The target was a bacterial tetrapyrrole biosynthesis glutamyl-tRNA reductase dimerisation domain-containing protein.

Target sequence: MSKLFFDQLLVLDEVEGEIKKIAKTREEKEELWGLVDEMVHHRVLGCVLDKLPRENHEEFLERFHAAPQDESLLDYLKEKIGDNIDELIRQEIGDLAFELLEDIRAEKK

Starting antibody Fv, with heavy chain (HC) and light chain (LC) each numbered sequentially: VH: QVQLVQSGAEVKKPGASVKVSCKASGYLFTYRTINWVRQATGQGLEWMGWMVPKNGYTGYAQKFQGRVTMTRNTSISTAYMELSSLRSEDTAVYYCARRALVRSGDHYYSKLVWGQGTTVTVSS VL: QSVLTQPPSVSAAPGQKVTISCSGSSSNIGSNGVYWYQQLPGTAPKLLIYSNSNRPSGIPDRFSGSKSGTSATLGITGLQTGDEADYYCGTSGGYYRSNFVFGGGTKLTVL

In silico complex, binder last:
């Protein structure tokens, strides 16, 4: 699958462990990872755009859409937001991991 | 159980705006993206965009850029879709929807959970 | 214009088999699981098939799905008058791409 510029910040080991336990086929595993991809994409980009000055949004989004895997995007964000953007992204990923694990627990019942 | 309950039918004139609401229950509203999809009479489903309740971030289909605004009020677990500069071709049923993780026997997958739909009629 | 192409209509007699095709590209059907929805008049779409070929609980086995390359097919055997509806293919948001893509729909008439 395509890499995103922030993939090195992803800590999803517990989510992966739960998906491996509950997915019975390759197709089911891919479906559950589709849900994770939705969460990661929307939540991380929302977090970034919330902090990024508005005048920088158009350039960032153009670069992201052209090459979402380009790790220089993270350097750009550090320049425009500050070096703590890594921590903010890690925190957002922790939140979404918790939320997904809660959903899995609710469905297991 | 997860439910999405939408506001009632609307009749509008060309050039007006409409704002459809979608109240969520049965889950923590900020946990999942809300999608908006419409269907004109005799036509297919047309995805309009998504909105992330936690931070308000949106992604709109290009066709609707400049005319659609998707928002939320997290204190009442409600999402909104507003479409402006209405035309007769905007006559449609408008749905909100979210992905839900579901269990079917021993299997898990995700599916869209849909609101009941809101009919918007644009006529002169 | 729909991103996924379906025939606008199909028809068959009760008891017969019908198939509904759905054509896309490597970036949607080729890379993502295919869903099929049934929509009865005045109702929200109902999921029939997820992940190309799987049925949720409660969907009878006369509904089947398959995918080959960038094309998907919904099959309905033992056709009943209650199957008269609109049928849509779609893909869930792909890996790192969360937009939904739908077909234009196929009206099934049971004659």
């Amino acid at each position: 699958m395509s890499k995103l510029f922030f993939d090195q910040l992803l800590v999803l080991d517990e989510v992966e462990g739960e998906i491996k336990k509950i997915a019975k086929t390759r197709e089911e595993k891919e479906e559950l990872w589709g849900l994770v991809d939705e969460m990661v994409h929307h939540r991380v980009l929302g977090c970034v755009l919330d902090k990024l000055p508005r005048e920088n949004h158009e350039e960032f989004l153009e670069r992201f859409h052209a090459a979402p895997q380009d790790e220089s995007l993270l350097d750009y964000l550090k320049e425009k937001i500050g070096d703590n953007i890594d921590e903010l992204i890690r925190q957002e990923i922790g939140d979404l991991a918790f939320e997904l694990l809660e959903d899995i627990r609710a469905e297991k019942k | 159980q997860v439910q999405l309950v939408q506001s009632g039918a609307e009749v509008k004139k060309p050039g007006a705006s409409v704002k459809v609401s979608c109240k969520a229950s049965g889950y923590l509203f900020t946990y999942r993206t809300i999608n908006w999809v419409r269907q004109a009479t005799g036509q297919g489903l047309e995805w309009m965009g998504w909105m992330v309740p936690k931070n308000g971030y949106t992604g709109y289909a290009q066709k609707f850029q400049g005319r659609v605004t998707m928002t939320r009020n997290t204190s009442i677990s409600t999402a909104y879709m507003e479409l402006s500069s209405l035309r007769s071709e905007d006559t449609a049923v408008y749905y909100c929807a979210r992905r839900a993780l579901v269990r079917s026997g021993d299997h898990y997958y995700s599916k869209l959970v849909w609101g009941q739909g809101t009919t918007v009629t644009v006529s002169s | 214009q729909s991103v996924l192409t379906q025939p606008p209509s199909v028809s068959a007699a009760p008891g017969q088999k019908v198939t509904i095709s759905c054509s896309g590209s490597s970036s949607n059907i080729g890379s993502n699981g295919v869903y099929w929805y049934q929509q009865l008049p005045g109702t929200a779409p109902k999921l029939l098939i997820y992940s190309n070929s799987n049925r949720p609980s409660g969907i009878p086995d006369r509904f089947s799905g398959s995918k080959s390359g960038t094309s998907a097919t919904l099959g309905i055997t033992g056709l009943q008058t209650g199957d008269e509806a609109d049928y849509y293919c779609g893909t869930s948001g792909g890996y790192y791409r969360s937009n939904f893509v739908f077909g234009g729909g196929t009206k099934l008439t049971v004659l």

Every structure and every effect on binding described here was computed rather than measured.

Trial 1 made LC Y96→M + LC S98→R in CDR-L3. The tyrosine had rested against target S2 and L4, its backbone hydrogen-bonded to target H41, while the serine touched target H42. The prediction was a worse binder, so the starting Fv remained the working design. Methionine met target L4 and F64, and arginine found no steady partner. The lost contacts probably mattered, but neither mutation could be blamed alone.

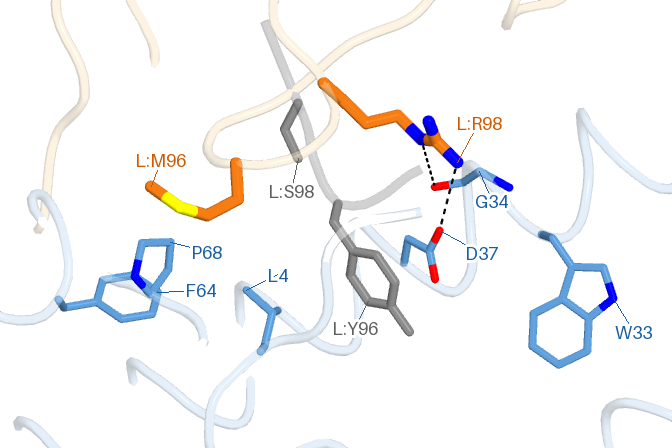
LC Y96→M + LC S98→R near target L4, D37 and F64, with the old binder laid onto the new pose (old side chains gray, new ones orange, target residues blue). Each close-up shows one of several predicted models, with close polar atoms joined by dashes; the text follows the consensus of the predictions, so the two can differ.

Trial 2 made HC Y108→Q + HC Y109→R in CDR-H3. HC Y108 had lain against target I22, L32 and E107, whereas HC Y109 only grazed target E31 and L32. With both mutations in place, predicted affinity fell sharply. The variant could not be placed reliably on the target. Removing an aromatic ring from the hydrophobic target pair I22 and L32 was one plausible cause.

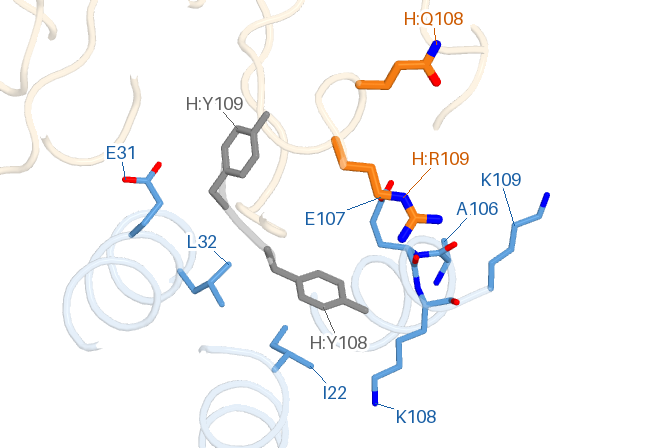
HC Y108→Q + HC Y109→R laid onto the earlier pose, near target I22, E31, L32 and E107.

Trial 3 made HC R99→N in CDR-H3. The arginine had formed salt bridges with target E31 and E38, hydrogen-bonded to the backbone of target G34, and leaned on target L35. The variant's affinity was estimated to be far below that of the working design. No dependable binding geometry emerged. Asparagine, short and neutral, presumably could neither span this site nor complement its acidic residues.

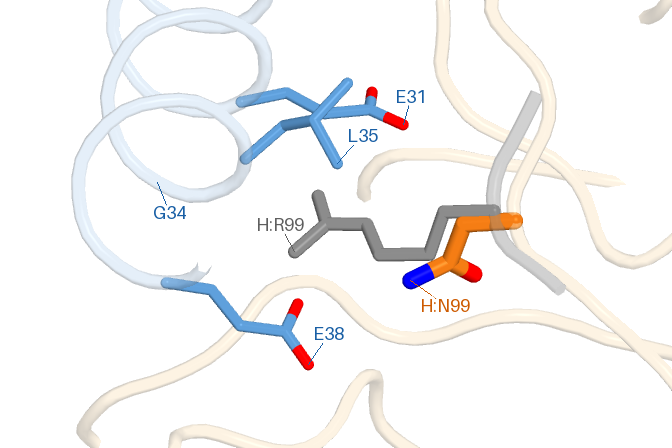
HC R99→N beside target E31, G34, L35 and E38.

Trial 4 made HC R99→M, replacing the same arginine between target E31 and E38. Predicted binding strength seemed far lower than for the working design. The complex was again too uncertain to inspect. Methionine retained much of arginine's length, which suggested that reach was insufficient without the charged, hydrogen-bonding tip.

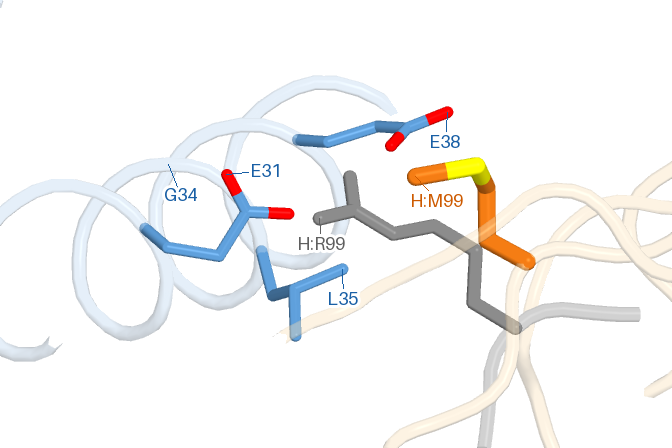
HC R99→M beside target E31, G34, L35 and E38.

Trial 5 made LC Y96→Q, exchanging the ring that lay against target S2 and L4. Compared with the working design, its predicted binding was judged worse. Glutamine merely brushed target H65. Elsewhere, HC Y57 left target L45 and gained hydrogen bonds to the backbone of target L49 and D50, while HC R99 lost its bond to target G34. A flexible polar side chain was apparently a poor substitute for the ring's broad surface.

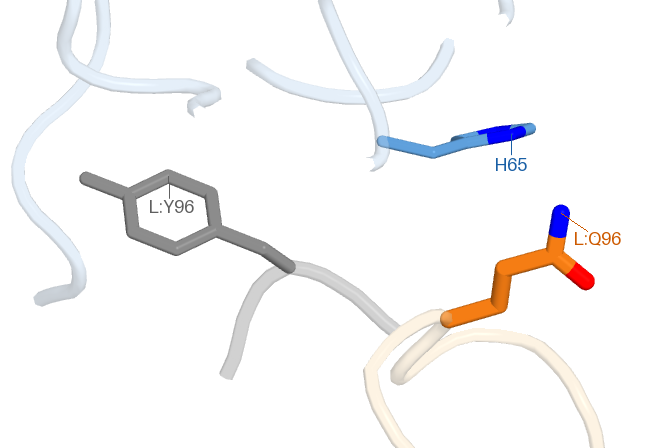
LC Y96→Q near target H65, with the old binder laid onto the new pose.

Trial 6 made HC W50→Y + HC R99→L. The tryptophan, in CDR-H2, had touched and hydrogen-bonded to target H42, and the arginine had bridged target E31 and E38. The pair rendered the modelled binder less sticky toward the target. The pose shifted, with tyrosine touching target H42 without a hydrogen bond and leucine keeping only target L35. Lost polar bonds probably contributed, although the contacts did not explain why this pair suffered less than the single HC R99 mutations.

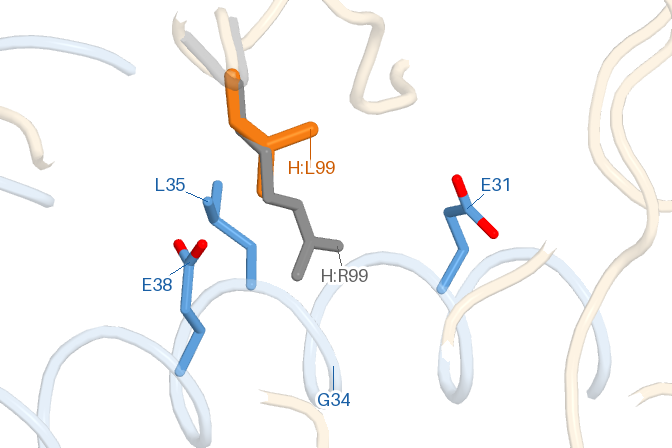
HC R99→L beside target E31, G34, L35 and E38.

Trial 7 made HC R32→N in CDR-H1, where arginine had lain along target M39 and formed a salt bridge with target D103. The computed result was a much worse binder. Its position on the target was unresolved. Asparagine likely lacked both the length to cover the methionine and the charge to pair with the aspartate.

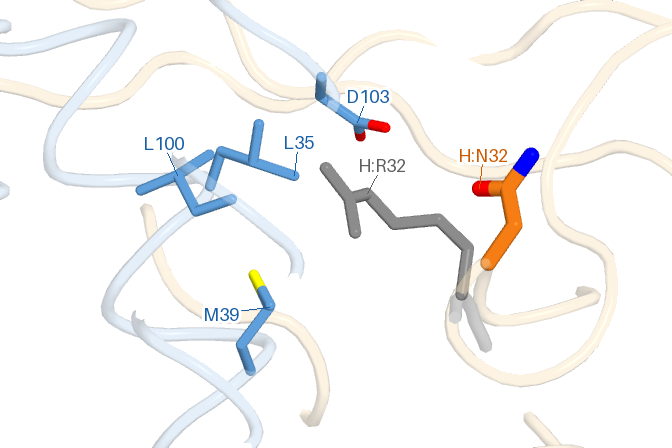
HC R32→N laid onto the earlier pose, near target L35, M39, L100 and D103.

Trial 8 made HC H107→D in CDR-H3. The histidine had contacted target K24 and E28, hydrogen-bonding to the latter. When aspartate went in, expected affinity dropped steeply. No trustworthy pose was found, but repulsion between the new carboxylate and target E28 was a reasonable explanation.

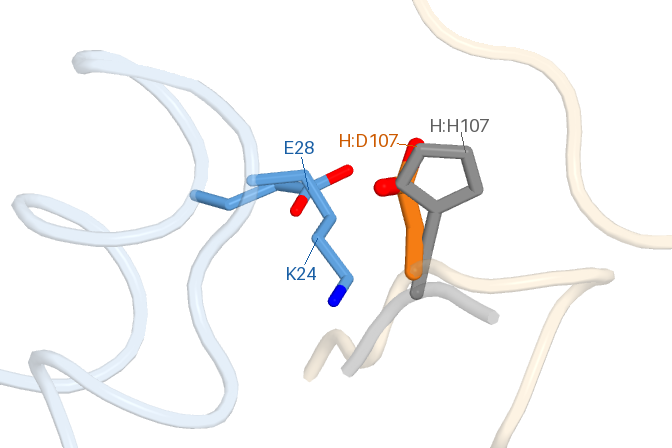
HC H107→D laid onto the earlier pose, near target K24 and E28.

Trial 9 made HC L101→Y + LC S98→H. The leucine, in CDR-H3, had nestled against target D103, I104 and E107, and the serine against target H42. Affinity was estimated to be much lower than that of the working design. The variant had no reliable placement. Both mutations added bulk, so crowding at either site could have been responsible.

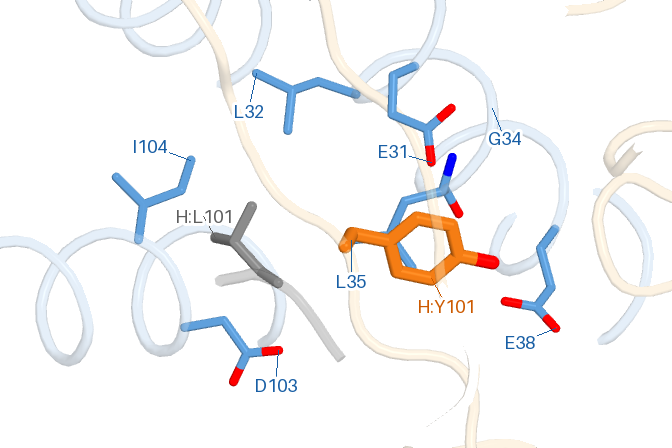
HC L101→Y laid onto the earlier pose, near target L32, L35, D103 and I104.

Trial 10 made HC L101→R, changing only the leucine beside target D103, I104 and E107. Modelled binding appeared far weaker than for the working design. New contacts could not be assigned with confidence. Although the acidic neighbors might have suited a positive charge, the position seemed to need a compact hydrophobic side chain against target I104.

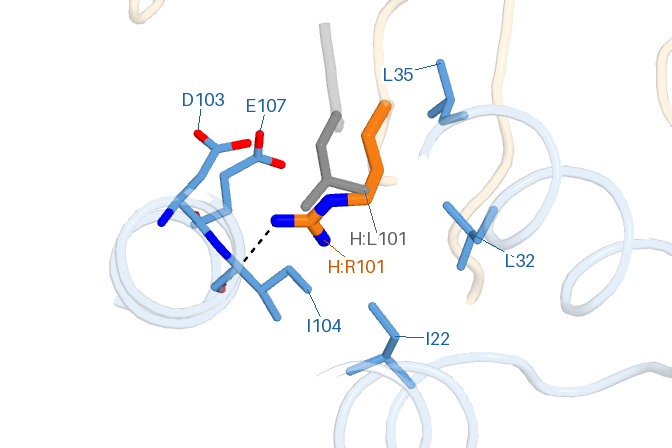
HC L101→R among target L32, L35, D103, I104 and E107.

Trial 11 made HC Y57→N + HC D106→N. The tyrosine, in CDR-H2, had covered target L45, G46 and L49, while the aspartate, in CDR-H3, only skimmed target I22 and K24. Against the working design, still the starting Fv, predicted binding was judged far worse. No credible arrangement of the complex emerged. Uncovering the two target leucines was the likelier cause, though the mutations were not tested separately.

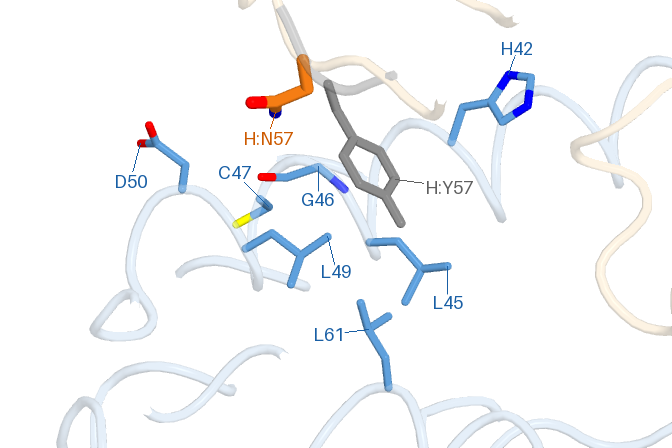
HC Y57→N near target H42, L45, G46 and L49.

Trial 12 made HC L28→R in CDR-H1, where leucine had no lasting contact with the target. The mutation was predicted to make the binder stickier, and it joined the working design. Arginine formed a salt bridge with target E102. The gain probably came from reaching an acidic residue without giving up an existing interaction.

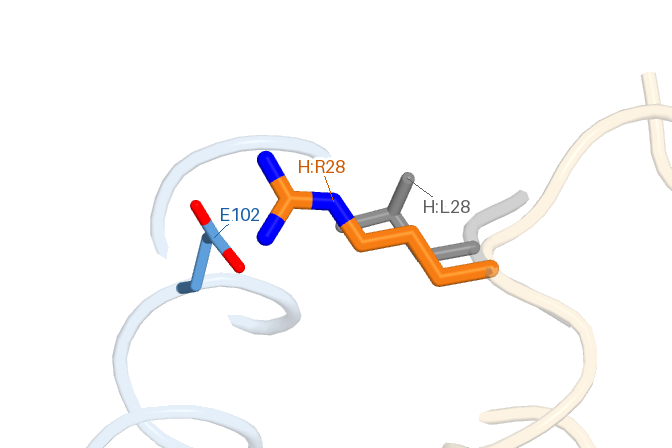
HC L28→R beside target E102.

Trial 13 made HC Y108→S, removing the ring that met target I22, L32 and E107. The prediction was a worse binder than the working design, and the mutation was dropped. Serine touched target I22 and hydrogen-bonded to its backbone, but reached neither of the other two residues. HC R103 lost its bond to target K108, HC H107 lost contact with target K24, and HC K54 switched a salt bridge from target E92 to E99. The new hydrogen bond apparently could not repay the lost packing.

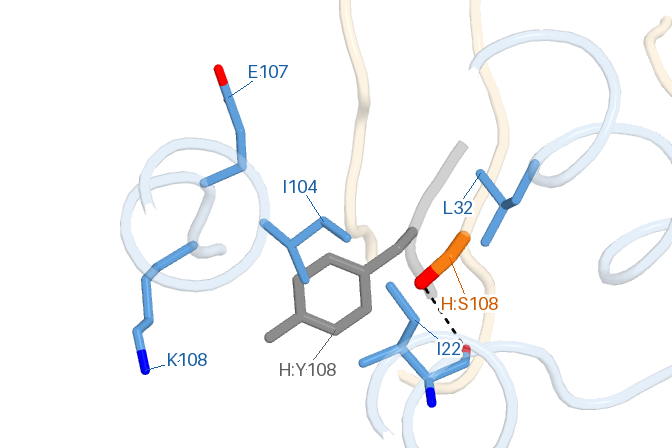
HC Y108→S near target I22, L32, E107 and K108.

Trial 14 made HC N55→H + LC Y96→F. In the working design, the asparagine in CDR-H2 had touched only target G46, and the tyrosine had contacted target S2, L4, D37 and H41. With this pair in the binder, predicted affinity rose, and both mutations were kept. Histidine lay against target R43, G46, C47 and D50 and hydrogen-bonded to target D50 and E92. Phenylalanine kept the tyrosine's contacts and added target F64, while HC Y57 gained target H42. The histidine's new bonds or the more hydrophobic LC ring could each have helped, and their contributions were not separated.

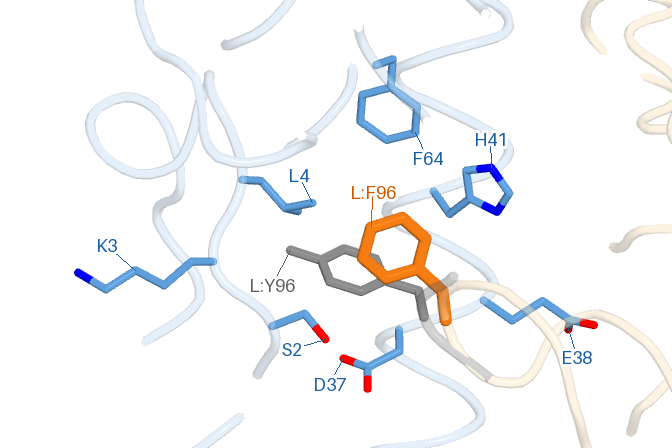
LC Y96→F among target S2, L4, D37, H41 and F64.

The best design carried HC L28→R + HC N55→H + LC Y96→F. It was predicted to bind far better than the starting Fv, with a confidently modelled interface.

Final sequence: VH: QVQLVQSGAEVKKPGASVKVSCKASGYRFTYRTINWVRQATGQGLEWMGWMVPKHGYTGYAQKFQGRVTMTRNTSISTAYMELSSLRSEDTAVYYCARRALVRSGDHYYSKLVWGQGTTVTVSS VL: QSVLTQPPSVSAAPGQKVTISCSGSSSNIGSNGVYWYQQLPGTAPKLLIYSNSNRPSGIPDRFSGSKSGTSATLGITGLQTGDEADYYCGTSGGYFRSNFVFGGGTKLTVL

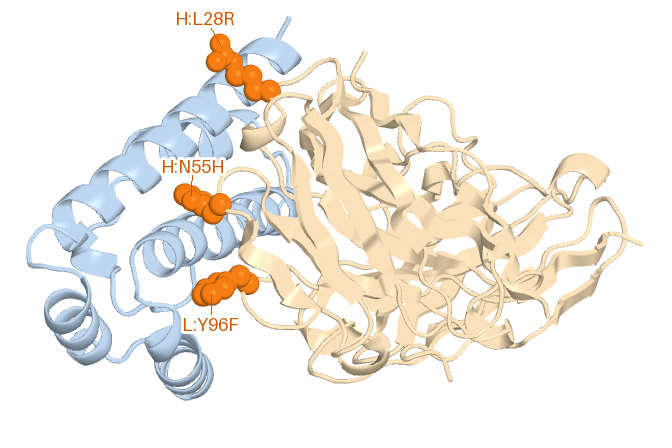
The final complex, with the target pale blue, the binder pale orange, and the side chains from HC L28→R + HC N55→H + LC Y96→F as orange spheres.

The predictions favored long, positive side chains facing the target's acidic residues: arginine at HC 32 for target D103, at HC 99 near target E38, and at HC 28 near target E102. The salt bridges of the latter two did not persist in the final model, so their exact pairings were less certain. Histidine suited HC 107, where it bonded to target E28, and appeared to suit HC 55, where it bonded to target D50 and E92.

The hydrophobic patches favored leucine at HC 101 and aromatic rings at HC 108 and LC 96. Paired mutations gave weaker support for keeping HC Y57 over target L45 and L49, and HC W50 and LC S98 beside target H42. The predictions argued against trading these rings for small or flexible side chains, neutralizing HC R32 or HC R99, placing an acid beside target E28, or enlarging HC L101. Added positive charge was favored where it reached a target acid from an unused position and left the existing packing intact.